Researcher: The target is an AlpA family phage regulatory protein from Gammaproteobacteria, possibly one domain of it: MKQANRYAPPRADERGALLCAYRESERFVKENERERITSISRTTWWRLEKAGQVPKRKRVGGSTVWLLSDILAWMQK

The starting binder is a nanobody, numbered sequentially along its chain: QVQLVETGGGSVQAGDSLTLSCAASERSFHKYIVGWYRQVPGKEREPVAALPNPEAFRNYADSVEGRFTISRDNAKNTMYLRMSSLKPEDTAVYYCAARYPLSKSGGDYYWGQGTQVTVSS

Predicted starting complex, target first:
Amino acid sequence: MKQANRYAPPRADERGALLCAYRESERFVKENERERITSISRTTWWRLEKAGQVPKRKRVGGSTVWLLSDILAWMQK
Amino acid sequence: QVQLVETGGGSVQAGDSLTLSCAASERSFHKYIVGWYRQVPGKEREPVAALPNPEAFRNYADSVEGRFTISRDNAKNTMYLRMSSLKPEDTAVYYCAARYPLSKSGGDYYWGQGTQVTVSS
């Protein structure tokens, strides 16, 4: 696996343009919705995260979440 | 609605290569999760390859791993399946499919009409 596949977060203006293109506002996405959006199992997603190839999770109030704009940016690559 | 058209199917010999194309009518095609499926008569449609990025995670069926490569060209609204080292077992109707990831219904697929691939021994 080559290091060129690592995920790099977009700039704030890029996030805004991406959210606008999908007609969305920024929000947190929980694990079940993340899996529905990406079609990637939790086990596979965890492996990709350890390899730096997907957006890093955040912990908010005991929940694992991702920013929607990060998920969408990752899917565009 | 997205209209998908597969091209590139045909009859080939075992060991040959073939590239399928899937052209989309929708300029926002880059917003969709895309993949290839195949169906042998009398059997259920099965997944062959799908494209969530990054490249290191391209979902391929075990039976085609190492022989098939999925790719997309978002500027041309086109997805490809490059098939090498074809086997008679790869004989099927191949369908491209697209799903909008933010659908509330969990993402119904839009399907092409399919293209026949026949591999003779």

How does it sit?

Modeller: All structures and binding effects here are computed predictions, not measurements. In CDR1, Lys31 lies against target Ala21 and Tyr22, and Ile33 against Thr38 and Met75. CDR2 covers target Ile40, Thr44, Leu48, Trp74 and Lys77. In CDR3, Arg99 makes hydrogen bonds, while residues 100 to 102 cover a largely hydrophobic patch around target Tyr22 and Ile37.

Researcher: Binder Pro101 touches target Ile37 and Met75, and Leu102 touches target Tyr22, Glu24, Ile37 and Leu72. What do the swaps Pro101Trp and Leu102Met do?

Modeller: They are expected to reduce affinity greatly, so the start remains the reference, the best design so far, on which each new one is built and judged. No reliable pose emerges. Tryptophan may be too bulky for proline's place.

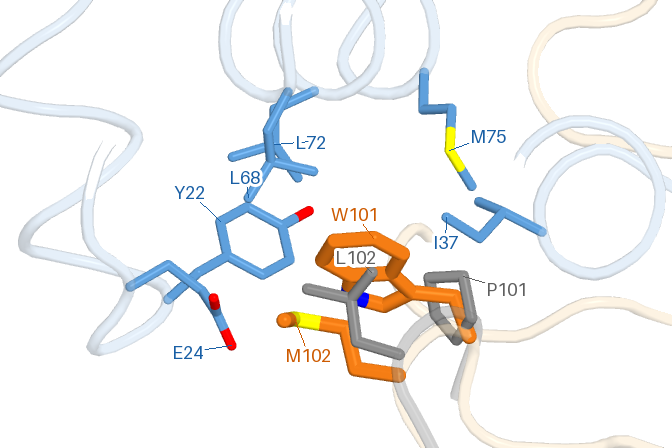
Pro101Trp and Leu102Met near target Tyr22, Ile37 and Met75, with old side chains gray, new ones orange and target residues blue. The close-ups each come from a single predicted structure, whose polar contacts are dashed; the text follows the consensus of the predictions, so the two can differ.

Researcher: What about Arg99Leu, Leu102Gly and Gly106Gln? Arg99 hydrogen-bonds to target Ser39 and the backbone of Arg36 and Ile37, Leu102 covers the patch, and Gly106 grazes target Arg36.

Modeller: Expected affinity falls sharply, and the binder's placement is uncertain. Leucine cannot make arginine's side-chain bonds and glycine has no side chain to bury, so either could be responsible.

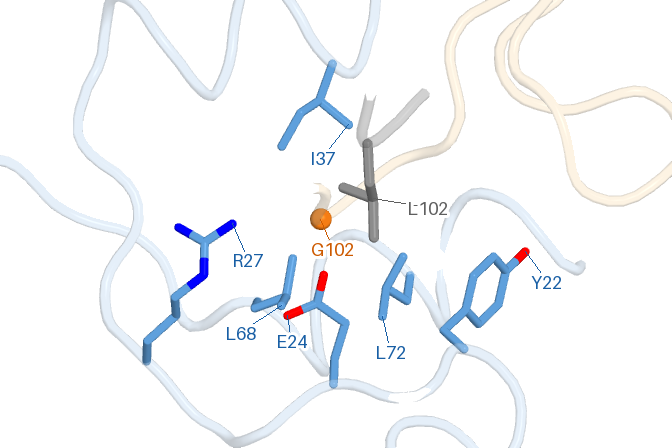
Leu102Gly with target Tyr22, Ile37 and Leu72.

Researcher: And Leu102Ile, Ser103Thr and Gly106Ala? Beside Leu102's patch, binder Ser103 and Gly106 only brush target Arg36.

Modeller: This design is expected to reduce affinity. It has no dependable pose, though branching close to the backbone at 102 or 103 might disturb the loop's fit.

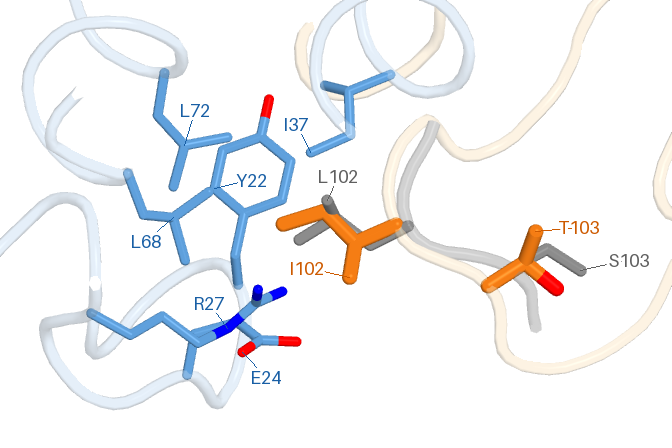
Leu102Ile and Ser103Thr with target Tyr22, Glu24 and Ile37.

Researcher: Consider Lys31Leu, Asn53Ser and Phe57Tyr. Lys31 hydrogen-bonds to target Ala21's backbone, Asn53 touches target Lys77, and Phe57 rests on target Ile40, Thr44 and Leu48.

Modeller: Together they are expected to enhance affinity, and this becomes the reference. Leu31 gives up that bond but keeps the packing and a backbone bond to target Tyr22. Ser53 touches target Met75, and Tyr57 adds target Trp74. Binder His30 and Pro54 now engage target Gln76, and Tyr100 bonds to target Tyr22's backbone. The loops may seat better, but no single swap can be credited.

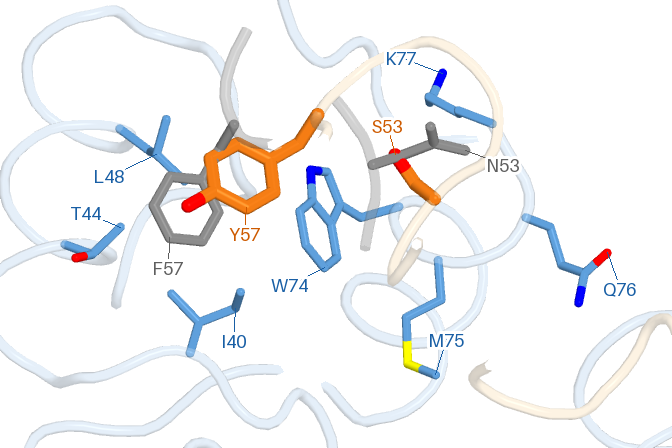
Phe57Tyr and Asn53Ser with target Ile40, Trp74 and Met75.

Researcher: How do Pro52Lys and Glu55His fare? Pro52 touches target Ile40 and Trp74, while Glu55's backbone bonds to target Asn5 and Lys77.

Modeller: The pair is expected to enhance affinity, and both carry forward. Lys52 lies along target Ser39 and Ile40 and hydrogen-bonds to Ser39's backbone. His55 keeps the backbone bonds and adds packing against target Lys77, while Ser53 shifts from target Met75 to Trp74. Lysine's long stem and donor tip plausibly suit a site offering both a nonpolar surface and a backbone carbonyl, though histidine may contribute too.

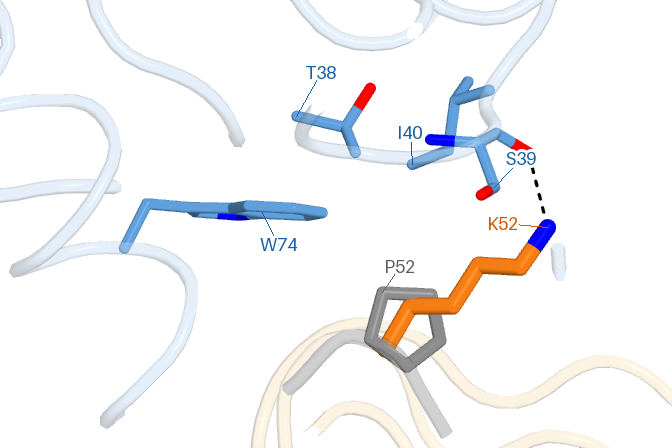
Pro52Lys with target Ser39, Ile40 and Trp74.

Researcher: Next are Ala56Gly and Tyr100Phe. Ala56 skims target Asn5, Trp74 and Lys77, and Tyr100 both touches and bonds to target Tyr22.

Modeller: A large reduction in affinity is expected. Gly56 stays in marginal contact, Phe100 keeps the packing without the bond, and Lys52 loses its packing against target Ser39. Glycine may loosen CDR2, and the missing hydroxyl might add to the cost.

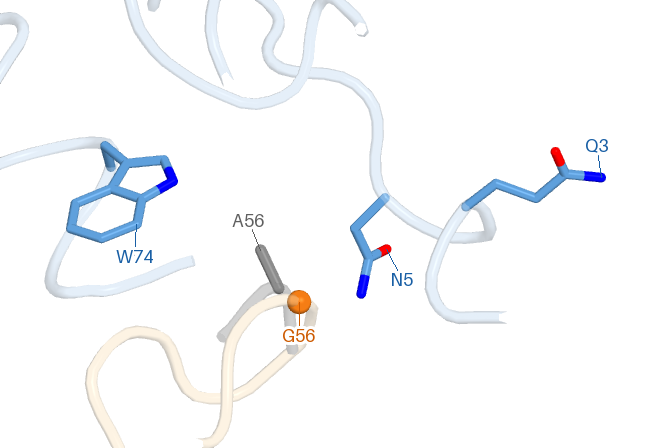
Ala56Gly with target Gln3, Asn5 and Trp74.

Researcher: What of Ala56Leu, Arg58Lys and Tyr100Trp? Ala56 and Tyr100 start with those same contacts, and binder Arg58 has no lasting one.

Modeller: These are expected to enhance affinity, and all three enter the reference. Leu56 reaches target Asn5, Arg6, Tyr7 and Lys77. Lys58 remains unengaged, and Trp100 lies against target Tyr22 without the hydrogen bond, so that bond appears dispensable. Lys52 gains target Trp74, while Pro101 loses target Ile37. Leucine's extra buried surface is a likely explanation, although it is not isolated.

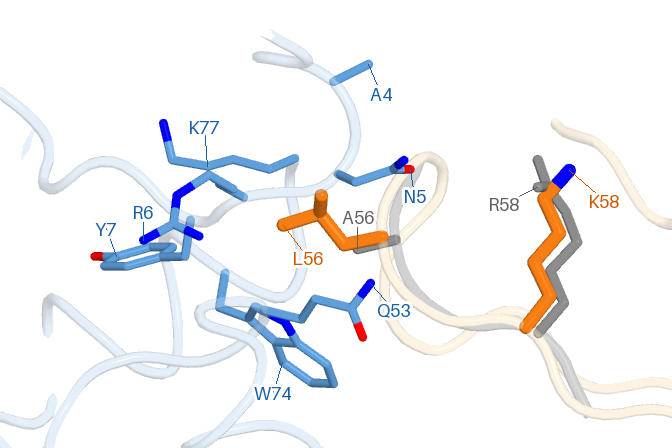
Ala56Leu and Arg58Lys with target Asn5, Arg6, Tyr7 and Lys77.

Researcher: Take Leu31Asn, Tyr57Val and Pro101Met. Leu31 touches target Ala21 and Tyr22, Tyr57 spans target Ile40, Thr44, Leu48 and Trp74, and Pro101 now meets target Tyr22 and Met75.

Modeller: They are expected to reduce affinity steeply, leaving no trustworthy pose. Lost hydrophobic surface or lost proline rigidity could explain it.

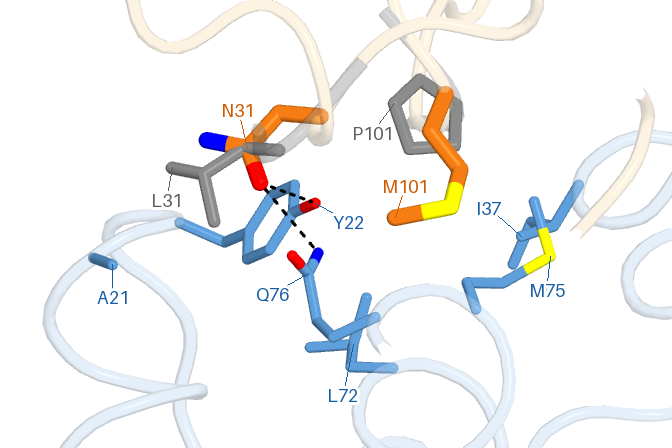
Pro101Met and Leu31Asn with target Ala21, Tyr22 and Met75.

Researcher: And His30Gln with Arg99Ile? His30's backbone bonds to target Gln76, and Arg99 still bonds to target Arg36, Ile37 and Ser39.

Modeller: Expected affinity is greatly reduced. Gln30 keeps the backbone bond, but Ile99 makes no stable contact. Lys52 also loses target Trp74, and Leu56 loses target Arg6 and Tyr7. This suggests that arginine, able to donate several hydrogen bonds at once, anchors the binder.

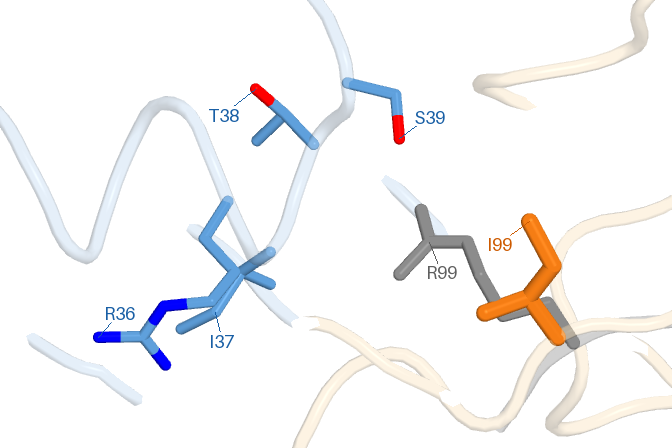
Arg99Ile with target Arg36, Ile37 and Ser39.

Researcher: What happens with Leu31Tyr, Ser53Gly and Tyr57Val? Leu31 and Tyr57 sit as before, while Ser53 touches target Trp74 and bonds to the backbone of Trp74 and Lys77.

Modeller: The design is expected to reduce affinity substantially. Tyr31 adds target Gln76, but Gly53 loses both bonds, Val57 retains only target Ile40, and His55 lets go of target Lys77. The smaller side chains probably undermine CDR2's hold.

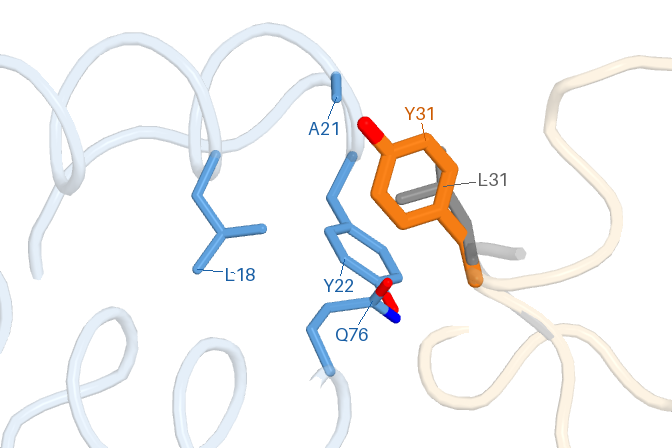
Leu31Tyr with target Ala21, Tyr22 and Gln76.

Researcher: Ser53Asn and Tyr57Phe restore two starting residues, at positions now touching target Trp74. What follows?

Modeller: That is expected to reduce affinity. Asn53 bonds to target Trp74 but not Lys77, and Phe57 loses Trp74. Leu56 gains target Gln53 and Trp74, yet Lys52 sheds packing and His55 loses its bond to target Lys77. Serine and tyrosine, taken as a pair, seem to seat this loop better.

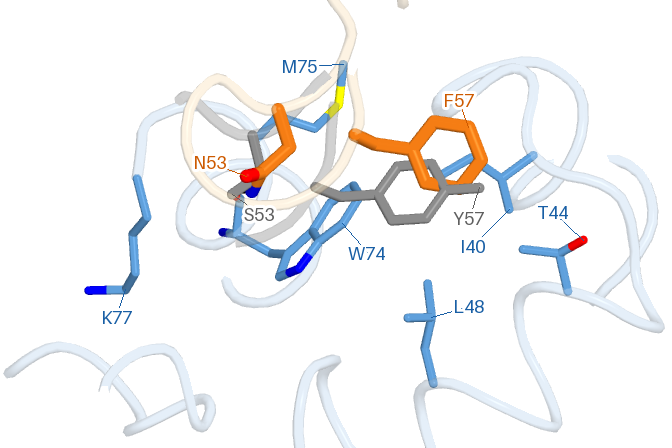
Tyr57Phe and Ser53Asn with target Ile40, Trp74 and Lys77.

Researcher: How about His30Met, Ile33His and Trp100Leu? His30 bonds to target Gln76, Ile33 touches target Thr38 and Met75, and Trp100 meets target Tyr22.

Modeller: Expected affinity drops a long way, and the pose is unresolved. Polar histidine may fit poorly beside target Met75, or leucine may be a poor substitute for an aromatic face.

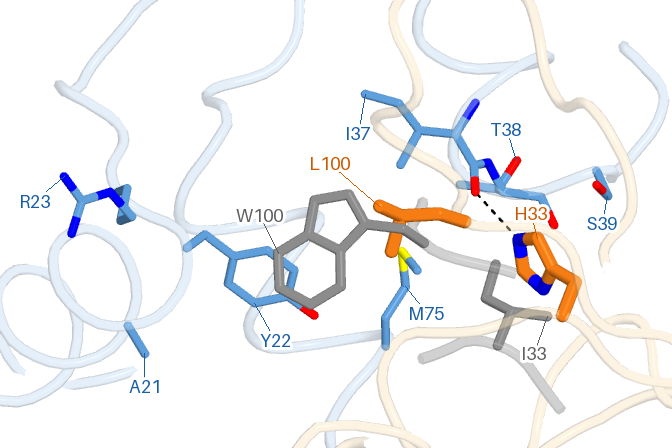
Ile33His and Trp100Leu with target Tyr22, Thr38 and Met75.

Researcher: And Ser53Ile, His55Lys and Pro101Asn? Ser53 and His55 both bond to target Lys77, and Pro101 rests on target Tyr22 and Met75.

Modeller: They are expected to reduce affinity heavily. With no reliable contacts to read, I can only infer that isoleucine crowds serine's site or that asparagine is too polar for the patch.

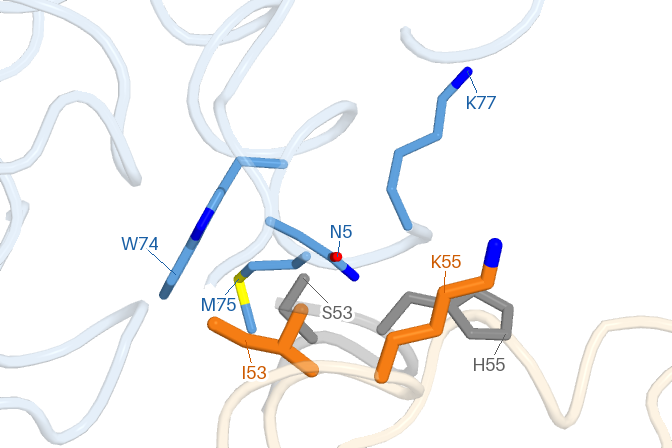
Ser53Ile and His55Lys with target Asn5, Trp74 and Lys77.

Researcher: Consider Ser53Leu, Pro54Phe and Leu102Gln. Ser53 adjoins target Trp74, Pro54 touches target Gln76 and Lys77, and Leu102 covers the patch.

Modeller: Much lower affinity is expected, with no settled placement. Two larger side chains may crowd the target's C-terminus, and glutamine would bring an amide against nonpolar residues.

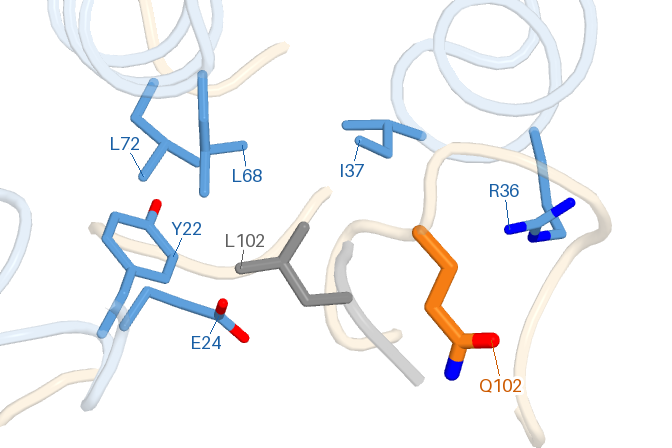
Leu102Gln, laid onto the reference's pose, with target Tyr22, Ile37 and Leu72.

Researcher: What about smaller residues, with Leu31Gly, Ser53Ala and Leu102Ala? Both leucines touch target Tyr22, and Ser53 bonds to the target's backbone.

Modeller: These swaps are expected to reduce affinity greatly, and no clear pose results. They remove two hydrophobic contact surfaces and a hydroxyl, any of which could matter.

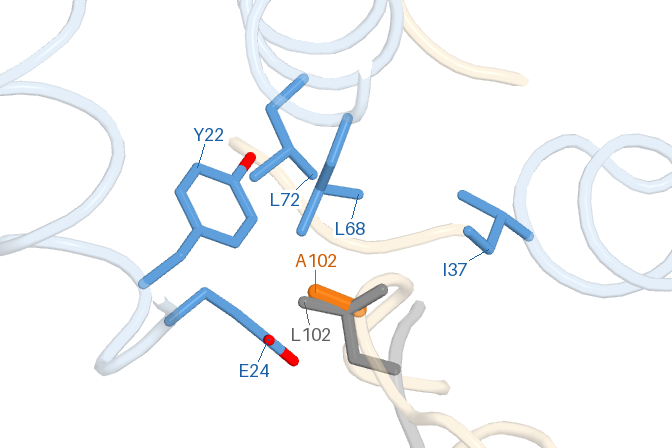
Leu102Ala with target Tyr22, Ile37 and Leu72.

Researcher: Take Ser53Leu, Tyr57Leu and Pro101Lys. Ser53 and Tyr57 share target Trp74, and Pro101 meets target Tyr22 and Met75.

Modeller: A steep reduction in affinity is expected. The pose is uncertain, but a charge on the hydrophobic patch could be costly, as could losing serine's hydroxyl and tyrosine's ring.

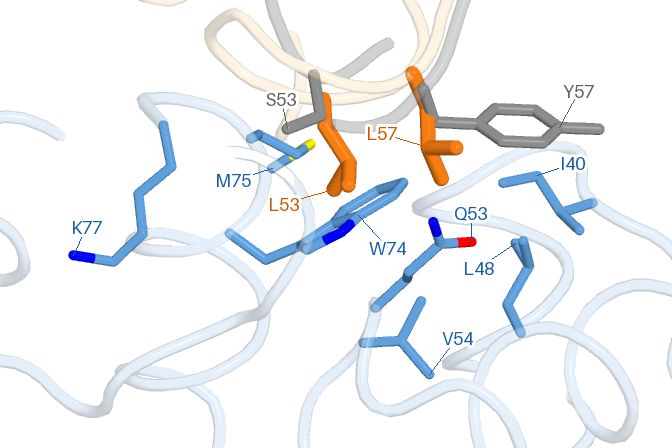
Tyr57Leu and Ser53Leu, laid onto the reference's pose, with target Ile40, Leu48 and Trp74.

Researcher: And Leu31Phe with Leu56Phe? Leu31 touches target Ala21 and Tyr22, and Leu56 touches target Asn5, Arg6, Tyr7 and Lys77.

Modeller: The pair is expected to reduce affinity sharply. Phe31 adds target Gln76 but loses its backbone bond to Tyr22, Phe56 finds no steady partner, and Arg99 loses its bond to target Ile37. Rigid rings may not fit where leucines do, despite being hydrophobic too.

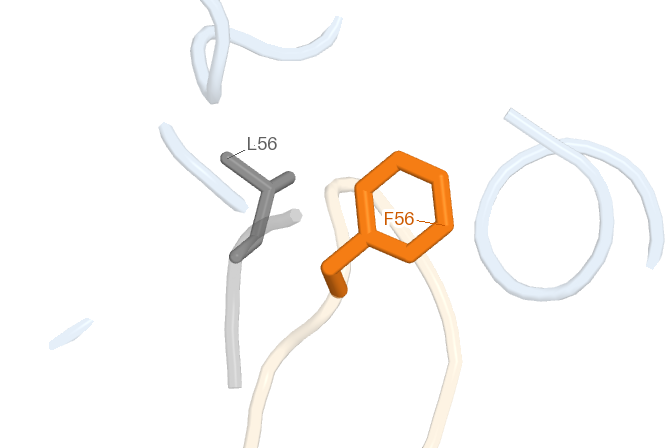
Leu56Phe, with the old binder laid onto the new pose and no target residue close enough to draw.

Researcher: How do Leu31Ile, Pro54Asn and Pro101Ile fare? Leu31 and Pro101 share target Tyr22, and Pro54 lies against target Gln76 and Lys77.

Modeller: Expected affinity is far lower, without a dependable pose. Replacing two prolines may relax loop shapes that match the target.

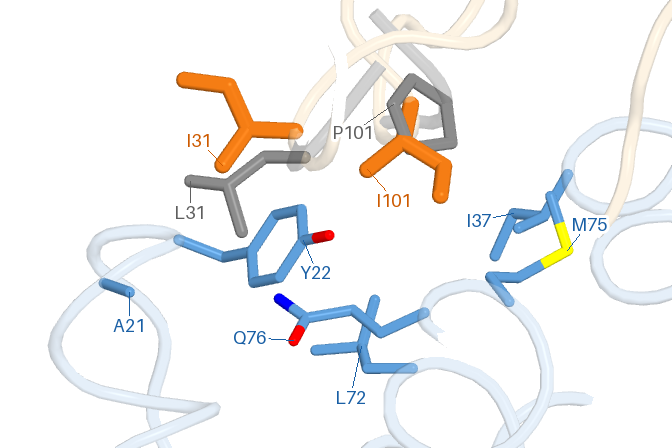
Pro101Ile and Leu31Ile with target Ala21, Tyr22 and Met75.

Researcher: What of Leu31Ser, Ile33Lys and Ser53Asn? Leu31 meets target Ala21 and Tyr22, Ile33 meets target Thr38 and Met75, and Ser53 bonds to target Trp74 and Lys77.

Modeller: They are expected to reduce affinity greatly. No reliable pose explains why, though polar and charged groups probably replace the hydrophobic packing poorly.

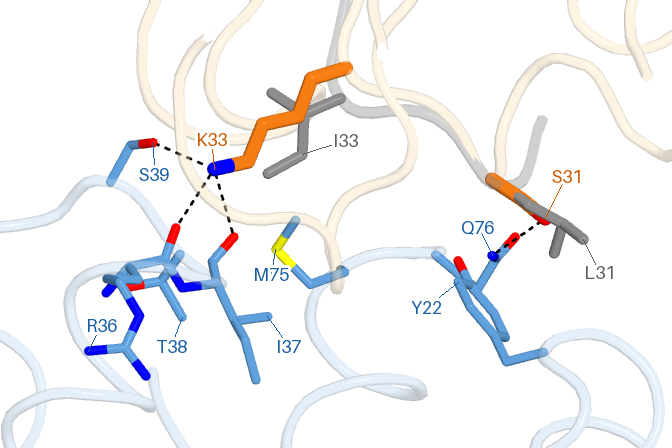
Ile33Lys and Leu31Ser with target Tyr22, Thr38 and Met75.

Researcher: Which design is best overall?

Modeller: The one carrying Lys31Leu, Pro52Lys, Asn53Ser, Glu55His, Ala56Leu, Phe57Tyr, Arg58Lys and Tyr100Trp. Its interface is confidently predicted, and together these swaps are expected to enhance affinity greatly over the start.

Its sequence is: QVQLVETGGGSVQAGDSLTLSCAASERSFHLYIVGWYRQVPGKEREPVAALKSPHLYKNYADSVEGRFTISRDNAKNTMYLRMSSLKPEDTAVYYCAARWPLSKSGGDYYWGQGTQVTVSS

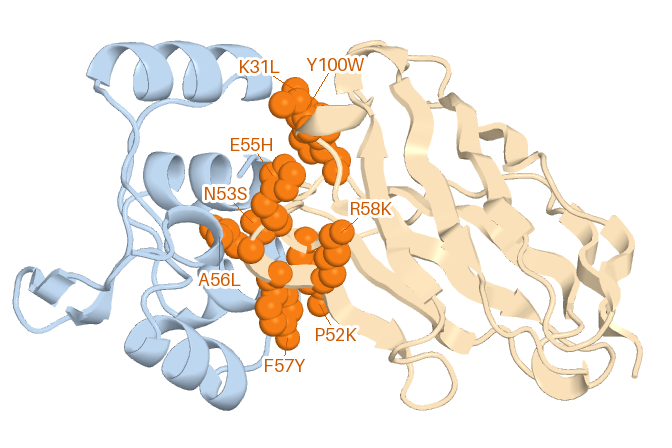
The whole final complex, with the target pale blue, the binder pale orange and side chains that differ from the start as orange spheres.

Researcher: So what does this target want from a binder?

Modeller: The predictions favor keeping Arg99 to donate hydrogen bonds to target Arg36, Ile37 and Ser39. They favor nonpolar cover around target Tyr22, Ile37, Leu72 and Met75, supplied by binder Leu31, Ile33, Pro101, Leu102 and an aromatic residue at 100, here tryptophan.

In CDR2, they favor long Lys52 and small Ser53 for bonding to the target's backbone, with Pro54 and His55 against its C-terminus. Leu56 reaches the target's N-terminal segment, and Tyr57 provides a broad ring across target Ile40, Thr44, Leu48 and Trp74.

They disfavor replacing Arg99 or Pro101, putting polar groups at 33 or 102, shrinking 57 or 102, placing bulky hydrophobic residues at 53, and using glycine or phenylalanine at 56. Because every design combines swaps, each single-position preference remains an inference.